Side-chain replacements in a minibinder against an ArsR family transcriptional regulator

The target is an ArsR family transcriptional regulator.

Target sequence: MSIQAILDSQQRLVILRSLLDIGGAANESILNDCLDQLGTGRVTRDRVKTLLAWLEEQGLVRIERLAQVQVAHLTGRGQDVAEGRATVPGIKKPRAED

Starting binder sequence: MDLREFFEAFVERNPDNSEEFRKIYEEFMRSVDDELFEIIERLFSEYTEDEKEAIIKTSTPKRLESLLKLLKKKALRELQ

Predicted starting complex, target first:
Amino acid sequence: MSIQAILDSQQRLVILRSLLDIGGAANESILNDCLDQLGTGRVTRDRVKTLLAWLEEQGLVRIERLAQVQVAHLTGRGQDVAEGRATVPGIKKPRAED
Amino acid sequence: MDLREFFEAFVERNPDNSEEFRKIYEEFMRSVDDELFEIIERLFSEYTEDEKEAIIKTSTPKRLESLLKLLKKKALRELQ
């Protein structure tokens, strides 16, 4: 697995966990702040959009567009992955506790 | 809009949850001093007006509380 693939898998999980923890929905700017806060590295808004597009394609989030803003909504399947009840290739498994 | 105006918009648009929103905001304001609040206000100002509007339209008491905690956490990191 490449360094980029490892980073992708981590950041995908952080987005799902962040959505779960924040109450199910957040816009790109909030998710960027979450990624930064959890120490996965500073990312661009374009990087967040790319991460969200991939997660949407997998059915793990739903994107609502309000004016120029993308709001990501955690799906039931996305919650299952975030909590470790399901596994998706390309997403790091959450730790057993914590 | 600033953070106070943002909070009042939550209350106005979500009257059924107004008491819960007020408790969340009051607890948040008690947990921050003036210096920390000024950093939080600056961080909040970096969101566009469209983003602030979207947050209001999609928020619940849990989501407001989580956002305020996130901003406080970021502000504490800048202060240190």

All structures and effects described here come from a model's predictions of the interface, not from measurement.

Design 1 combines R63S and L70Y in binder helix 5. R63 hydrogen-bonds to the backbone of target G23 and lies against G23 and A25, while L70 rests on target D33 and Q37. The pair is predicted to weaken binding greatly, and the starting binder remains the incumbent. No reliable complex emerges. A lost backbone bond or crowding by tyrosine could be responsible, but the two cannot be separated here.

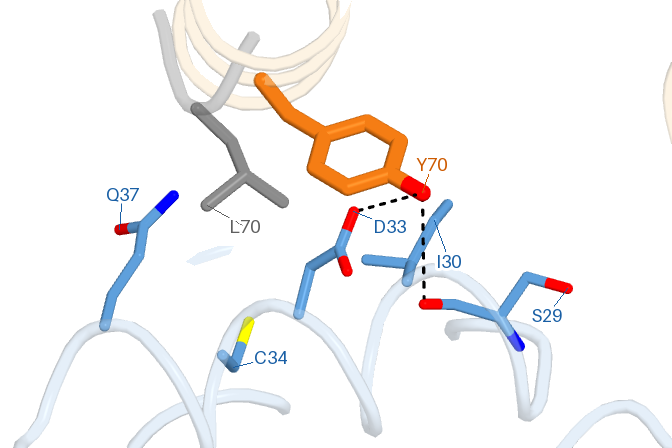
Binder L70Y near target I30, D33, C34 and Q37, with the old side chain gray, the new one orange and target residues blue. Only one of the repeated predictions is pictured each time, with dashes for its possible hydrogen bonds; the text counts only contacts that most of the models share.

Design 2 makes R63K alone, replacing the arginine that meets target G23 and A25. It is predicted to bind far worse and is discarded. The binder cannot be placed with confidence. Since lysine keeps the positive charge, the site probably depends on the reach and hydrogen-bonding geometry of arginine's guanidinium group.

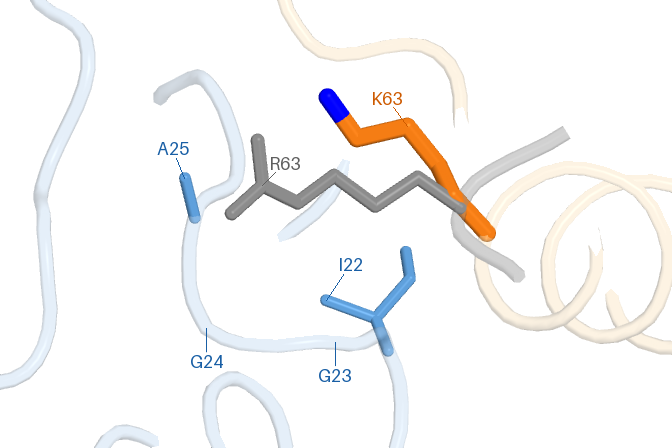
Binder R63K beside target I22, G23, G24 and A25.

Design 3 introduces S66G and K73A in helix 5, where S66 touches target I22 and K73 touches target Q37. Predicted binding improves, and this design becomes the incumbent. Both smaller residues only graze their former partners, while binder Y47 gains contact with target I30. Trimming these side chains may let the binder settle more favorably, although neither replacement can be credited alone.

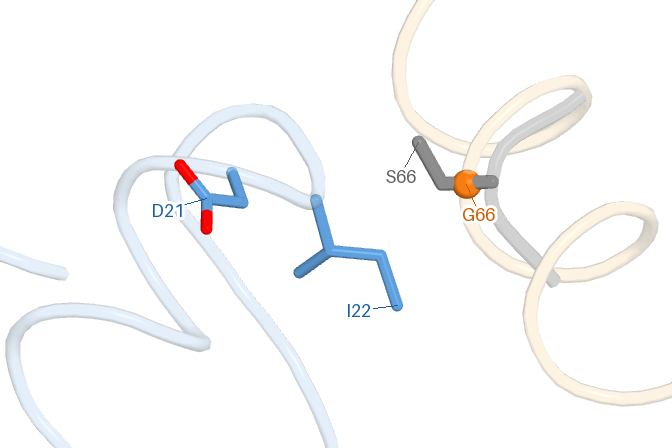
Binder S66G beside target D21 and I22.

Design 4 adds K74R in helix 5. In the incumbent, K74 lies against target D33 and Q37, forms a salt bridge with target D36 and sits near the like-charged target R42. The replacement is predicted to strengthen binding and is carried forward. R74 rests on D33 and forms a salt bridge there, suggesting that its broad, flat charged group suits this carboxylate better than lysine's amine does.

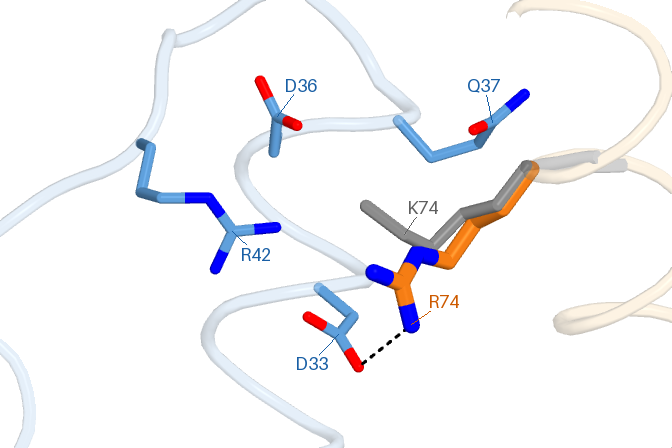
Binder K74R among target D33, D36, Q37 and R42.

Design 5 pairs E51S in helix 4 with L70R. E51 hydrogen-bonds to target S29, forms a salt bridge with target R45 and touches target V69; L70 now lies on target D33 and C34. Binding is predicted to be much weaker, so the incumbent stands. There is no dependable pose to inspect. Serine gives up glutamate's charge and reach, and arginine may fit poorly in leucine's place, so either could contribute.

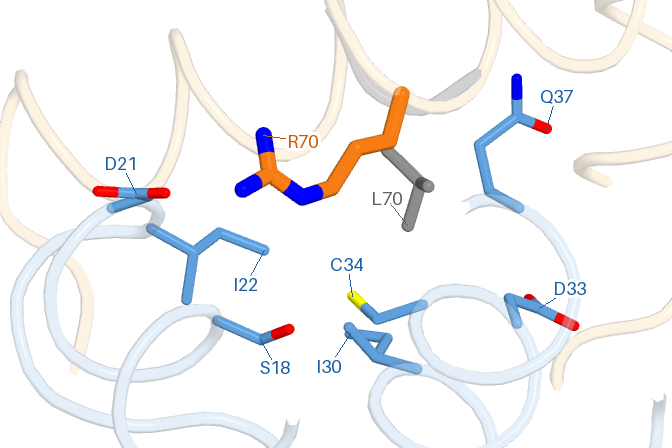
Binder L70R, laid onto the incumbent's pose, near target I22, I30, D33 and C34.

Design 6 makes A54K in helix 4, where alanine sits against L66 and V69 on the target's strands. It is predicted to bind far worse and is not kept. The bound arrangement is uncertain, but a long, charged side chain is a likely mismatch for a hydrophobic patch that previously received a methyl group.

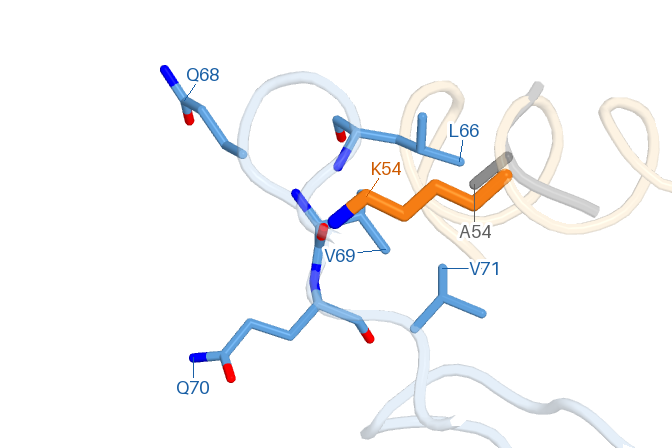
Binder A54K, superimposed on the incumbent's pose, near target L66, V69 and V71.

Design 7 carries D50A and I56V, both in helix 4. D50 brushes target A67 and V69, and I56 has no consistent target contact. Predicted binding is essentially unchanged, and the incumbent is retained. A50 still brushes V69. Elsewhere, binder E51 gains contact with target N27 and binder K57 forms a salt bridge with target E64, while binder R63 loses contact with target A25. These shifts may offset one another or simply matter little.

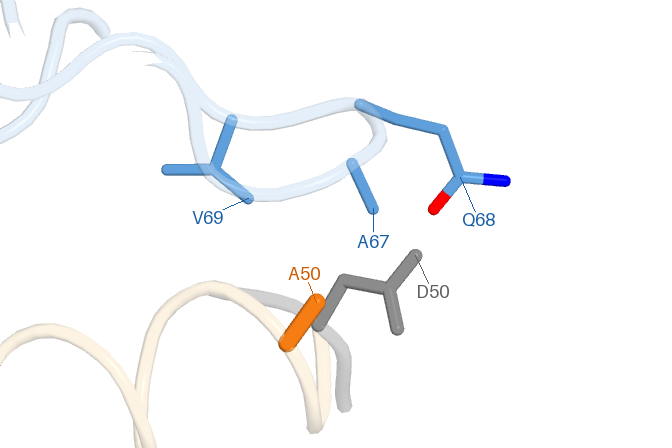
Binder D50A beside target A67, Q68 and V69.

Design 8 combines R74K and R77A in helix 5. R74 pairs with target D33, while R77 hydrogen-bonds to target Q37 and the backbone of target D36. The combination is predicted to weaken binding and is dropped. K74 forms salt bridges with D33 and D36, close to the positive target R42, whereas A77 scarcely reaches Q37. Design 4 already favors arginine over lysine at position 74, and losing the R77 hydrogen bonds may add to the cost.

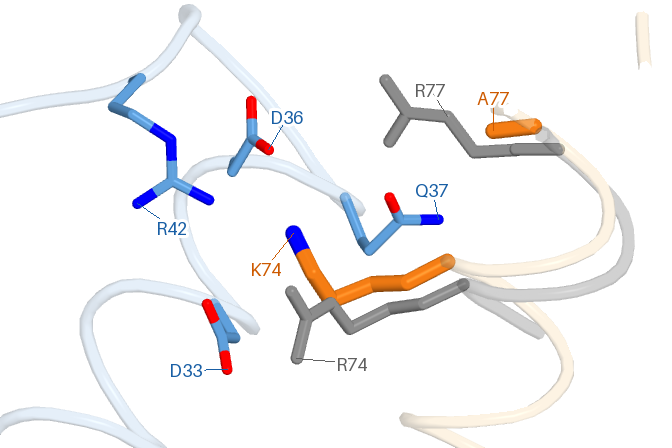
Binder R74K and R77A with target D33, D36, Q37 and R42.

Design 9 makes L36V and I39A in binder helix 3, where neither residue steadily touches the target. It is predicted to bind better and becomes the incumbent. The new residues also stay out of the interface, and binder L70 loses its contact with target D33. The contacts do not explain the gain; altered packing among the binder's own helices is one possibility.

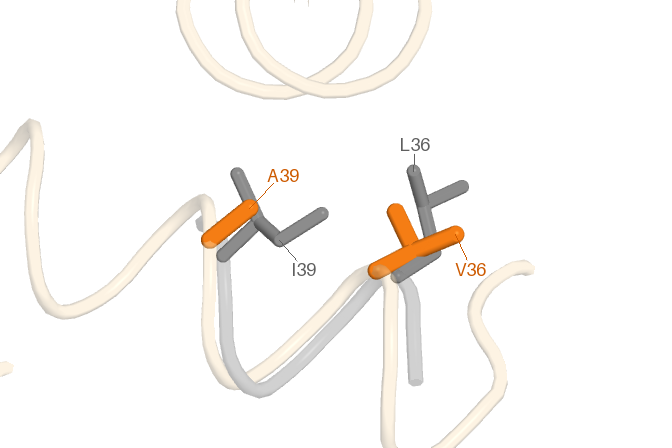
Binder L36V and I39A, with no target residue near enough to show.

Design 10 joins A73N to R74K. A73 grazes target Q37, and R74 lies on target D33 in a salt bridge, near target R42. A large loss of binding is predicted, and neither replacement is kept. N73 makes only marginal contact with Q37, and K74 retains the salt bridge but no longer rests against D33. That looser fit may matter, as may asparagine's lower helix propensity, although the modest contact changes leave the size of the loss unexplained.

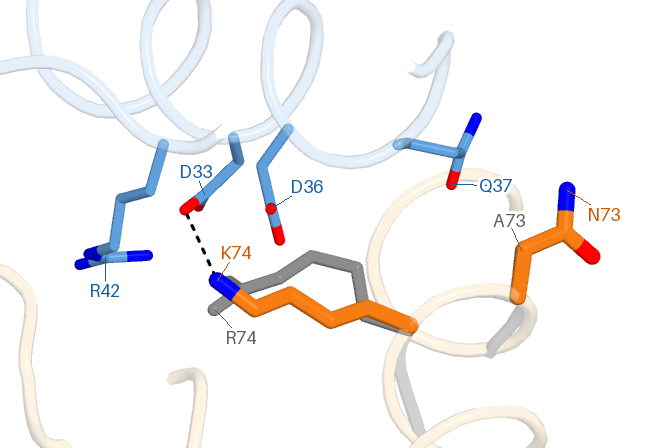
Binder R74K and A73N near target D33, D36, Q37 and R42.

Design 11 introduces L67Y and R74Q in helix 5, replacing the leucine on target I30 and the arginine paired with target D33. It is predicted to bind much worse, leaving the incumbent in place. Y67 still meets I30 and binder T58 gains contact with target V71, but Q74 only skims target D33, D36 and Q37. Losing the positive charge beside this acidic patch is a plausible cause, though the bulkier tyrosine could also contribute.

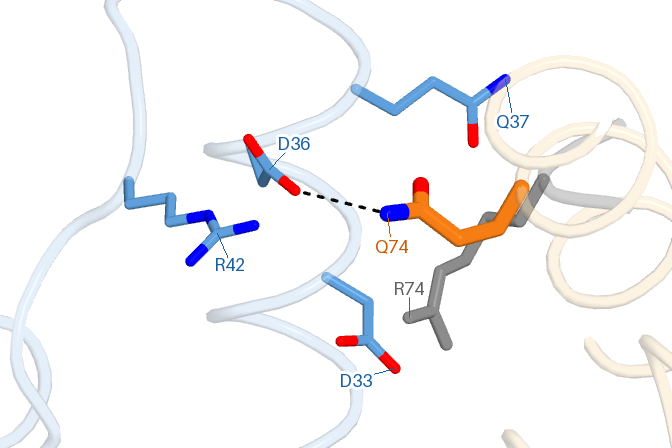
Binder R74Q with target D33, D36, Q37 and R42.

Design 12 makes E38R at a helix 3 position without persistent target contact. Predicted binding stays about the same, and the replacement is not adopted. R38 finds no steady partner on the target either, which probably explains why reversing the charge matters so little.

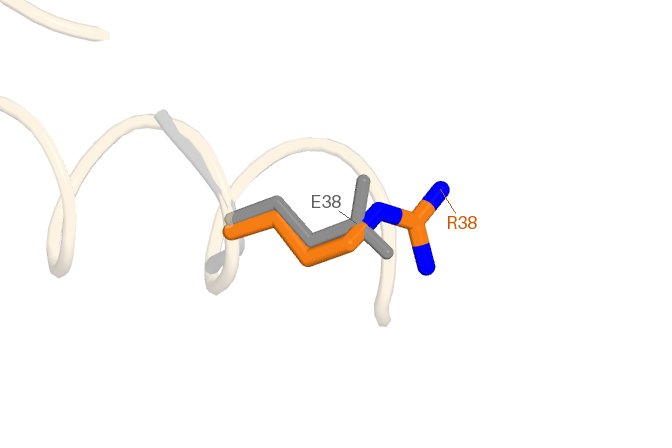
Binder E38R, with no target residue within drawing range.

Design 13 applies A54K to the incumbent that now includes L36V and I39A. The alanine still lies against target L66 and V69. The replacement is predicted to weaken binding sharply and is rejected. As in design 6, no well-defined complex results, suggesting that the helix 3 changes do nothing to accommodate lysine here.

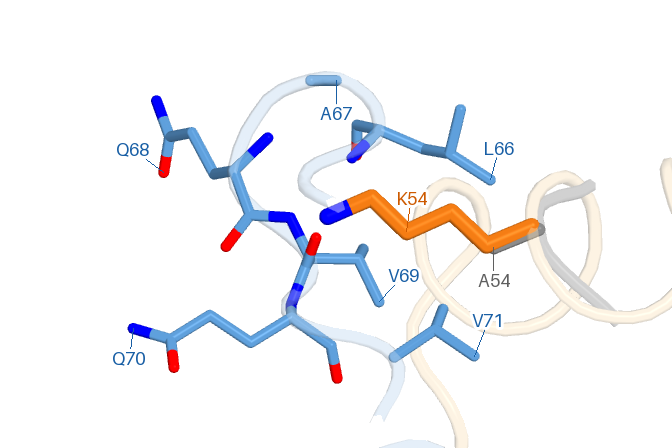
Binder A54K, laid onto the incumbent's pose, beside target L66, A67, V69 and V71.

Design 14 combines Y47T and A54I. Y47, in a binder loop, lies on target S29 and I30 and hydrogen-bonds to target D33; A54 faces target L66 and V69. The design is predicted to bind far worse and is set aside. Its placement on the target is unresolved. Threonine is probably too short to reproduce tyrosine's contacts, and branched isoleucine may crowd the target's strands, but their effects are not isolated.

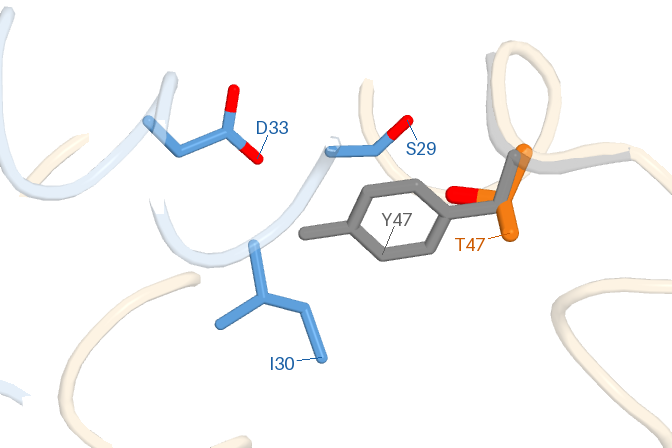
Binder Y47T, superimposed on the incumbent's pose, with target S29, I30 and D33.

Design 15 makes F10I in helix 1, where phenylalanine has no regular contact with the target. The replacement is predicted to strengthen binding and enters the incumbent. I10 likewise lacks a target partner, so the contacts offer no explanation. A smaller hydrophobic residue might adjust the fold that supports the binding helices.

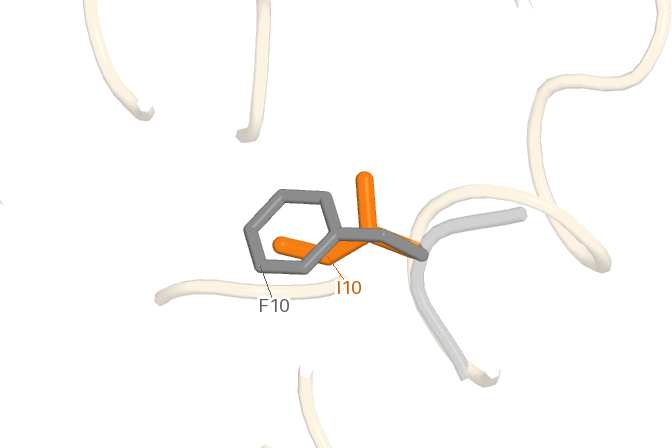
Binder F10I, with no target residue close enough to appear.

Design 16 makes Y47W alone, replacing the tyrosine that touches target S29 and I30 and hydrogen-bonds to target D33. Predicted binding falls steeply, and the incumbent is unchanged. No trustworthy pose is obtained. An aromatic ring alone appears insufficient: tryptophan is larger and lacks the hydroxyl that can reach D33.

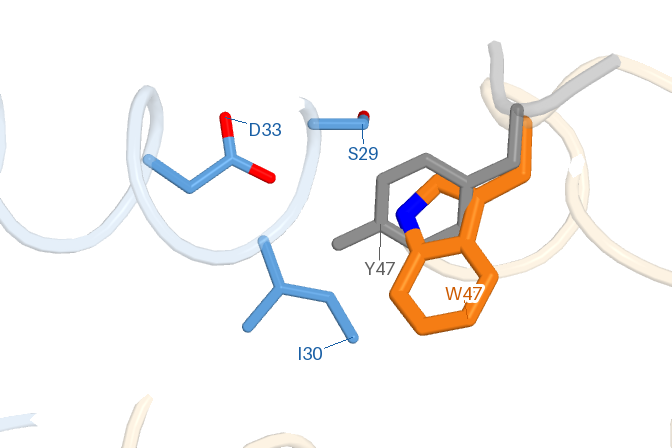
Binder Y47W beside target S29, I30 and D33.

Design 17 introduces L70N, where the incumbent's leucine rests on target D33 and C34. It is predicted to bind much worse and is not retained. The model gives no assured placement. Asparagine is close to leucine in size but polar and less suited to helices, so the loss may reflect poorer nonpolar packing or a less stable helix 5.

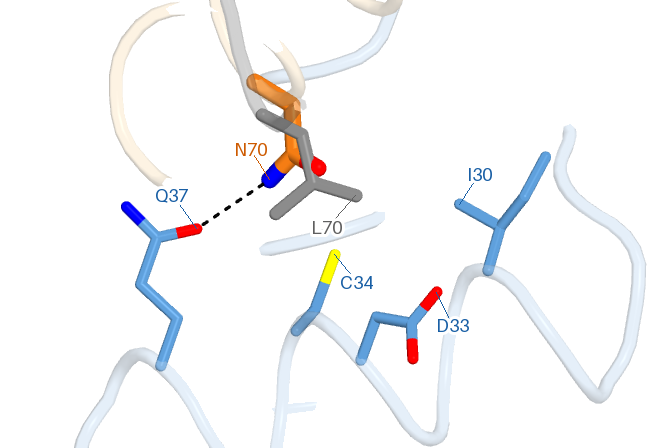
Binder L70N near target I30, D33, C34 and Q37.

The best design overall is design 15, which carries F10I, L36V, I39A, S66G, K73A and K74R and is predicted to bind far better than the starting binder, with a confidently modelled interface.

Final binder sequence: MDLREFFEAIVERNPDNSEEFRKIYEEFMRSVDDEVFEAIERLFSEYTEDEKEAIIKTSTPKRLEGLLKLLKARALRELQ

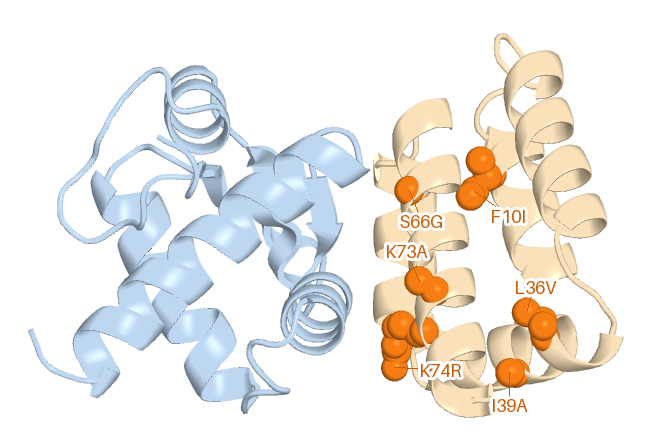
The whole final complex, with the target pale blue, the binder pale orange and side chains that differ from the start as orange spheres.

The predictions favor a binder that engages the target helix bearing S29, I30, D33, C34, D36 and Q37 with both nonpolar packing and positive charge. On the binder, this means tyrosine at 47 to cover target S29 and I30 and hydrogen-bond to D33, leucine at 70 against target D33 and C34, and arginine at 74 to pair with D33. Binder R77 forms a salt bridge with target D36, binder E51 hydrogen-bonds to target S29, and binder I55 and L67 cover target I30, although none of these is tested alone. Beside that helix, the predictions favor arginine at binder position 63 for the backbone of target G23, and a small alanine at 54 against target L66 and V69.

The single binder replacements to avoid are lysine at 54, 63 or 74, tryptophan at 47 and asparagine at 70; tyrosine and arginine at 70 also fare badly, though only tried alongside other changes. Small residues at binder positions 66 and 73 are favored as a pair. Away from the interface, smaller hydrophobic residues at 10 and jointly at 36 and 39 are also predicted to strengthen binding, for reasons the contacts do not reveal.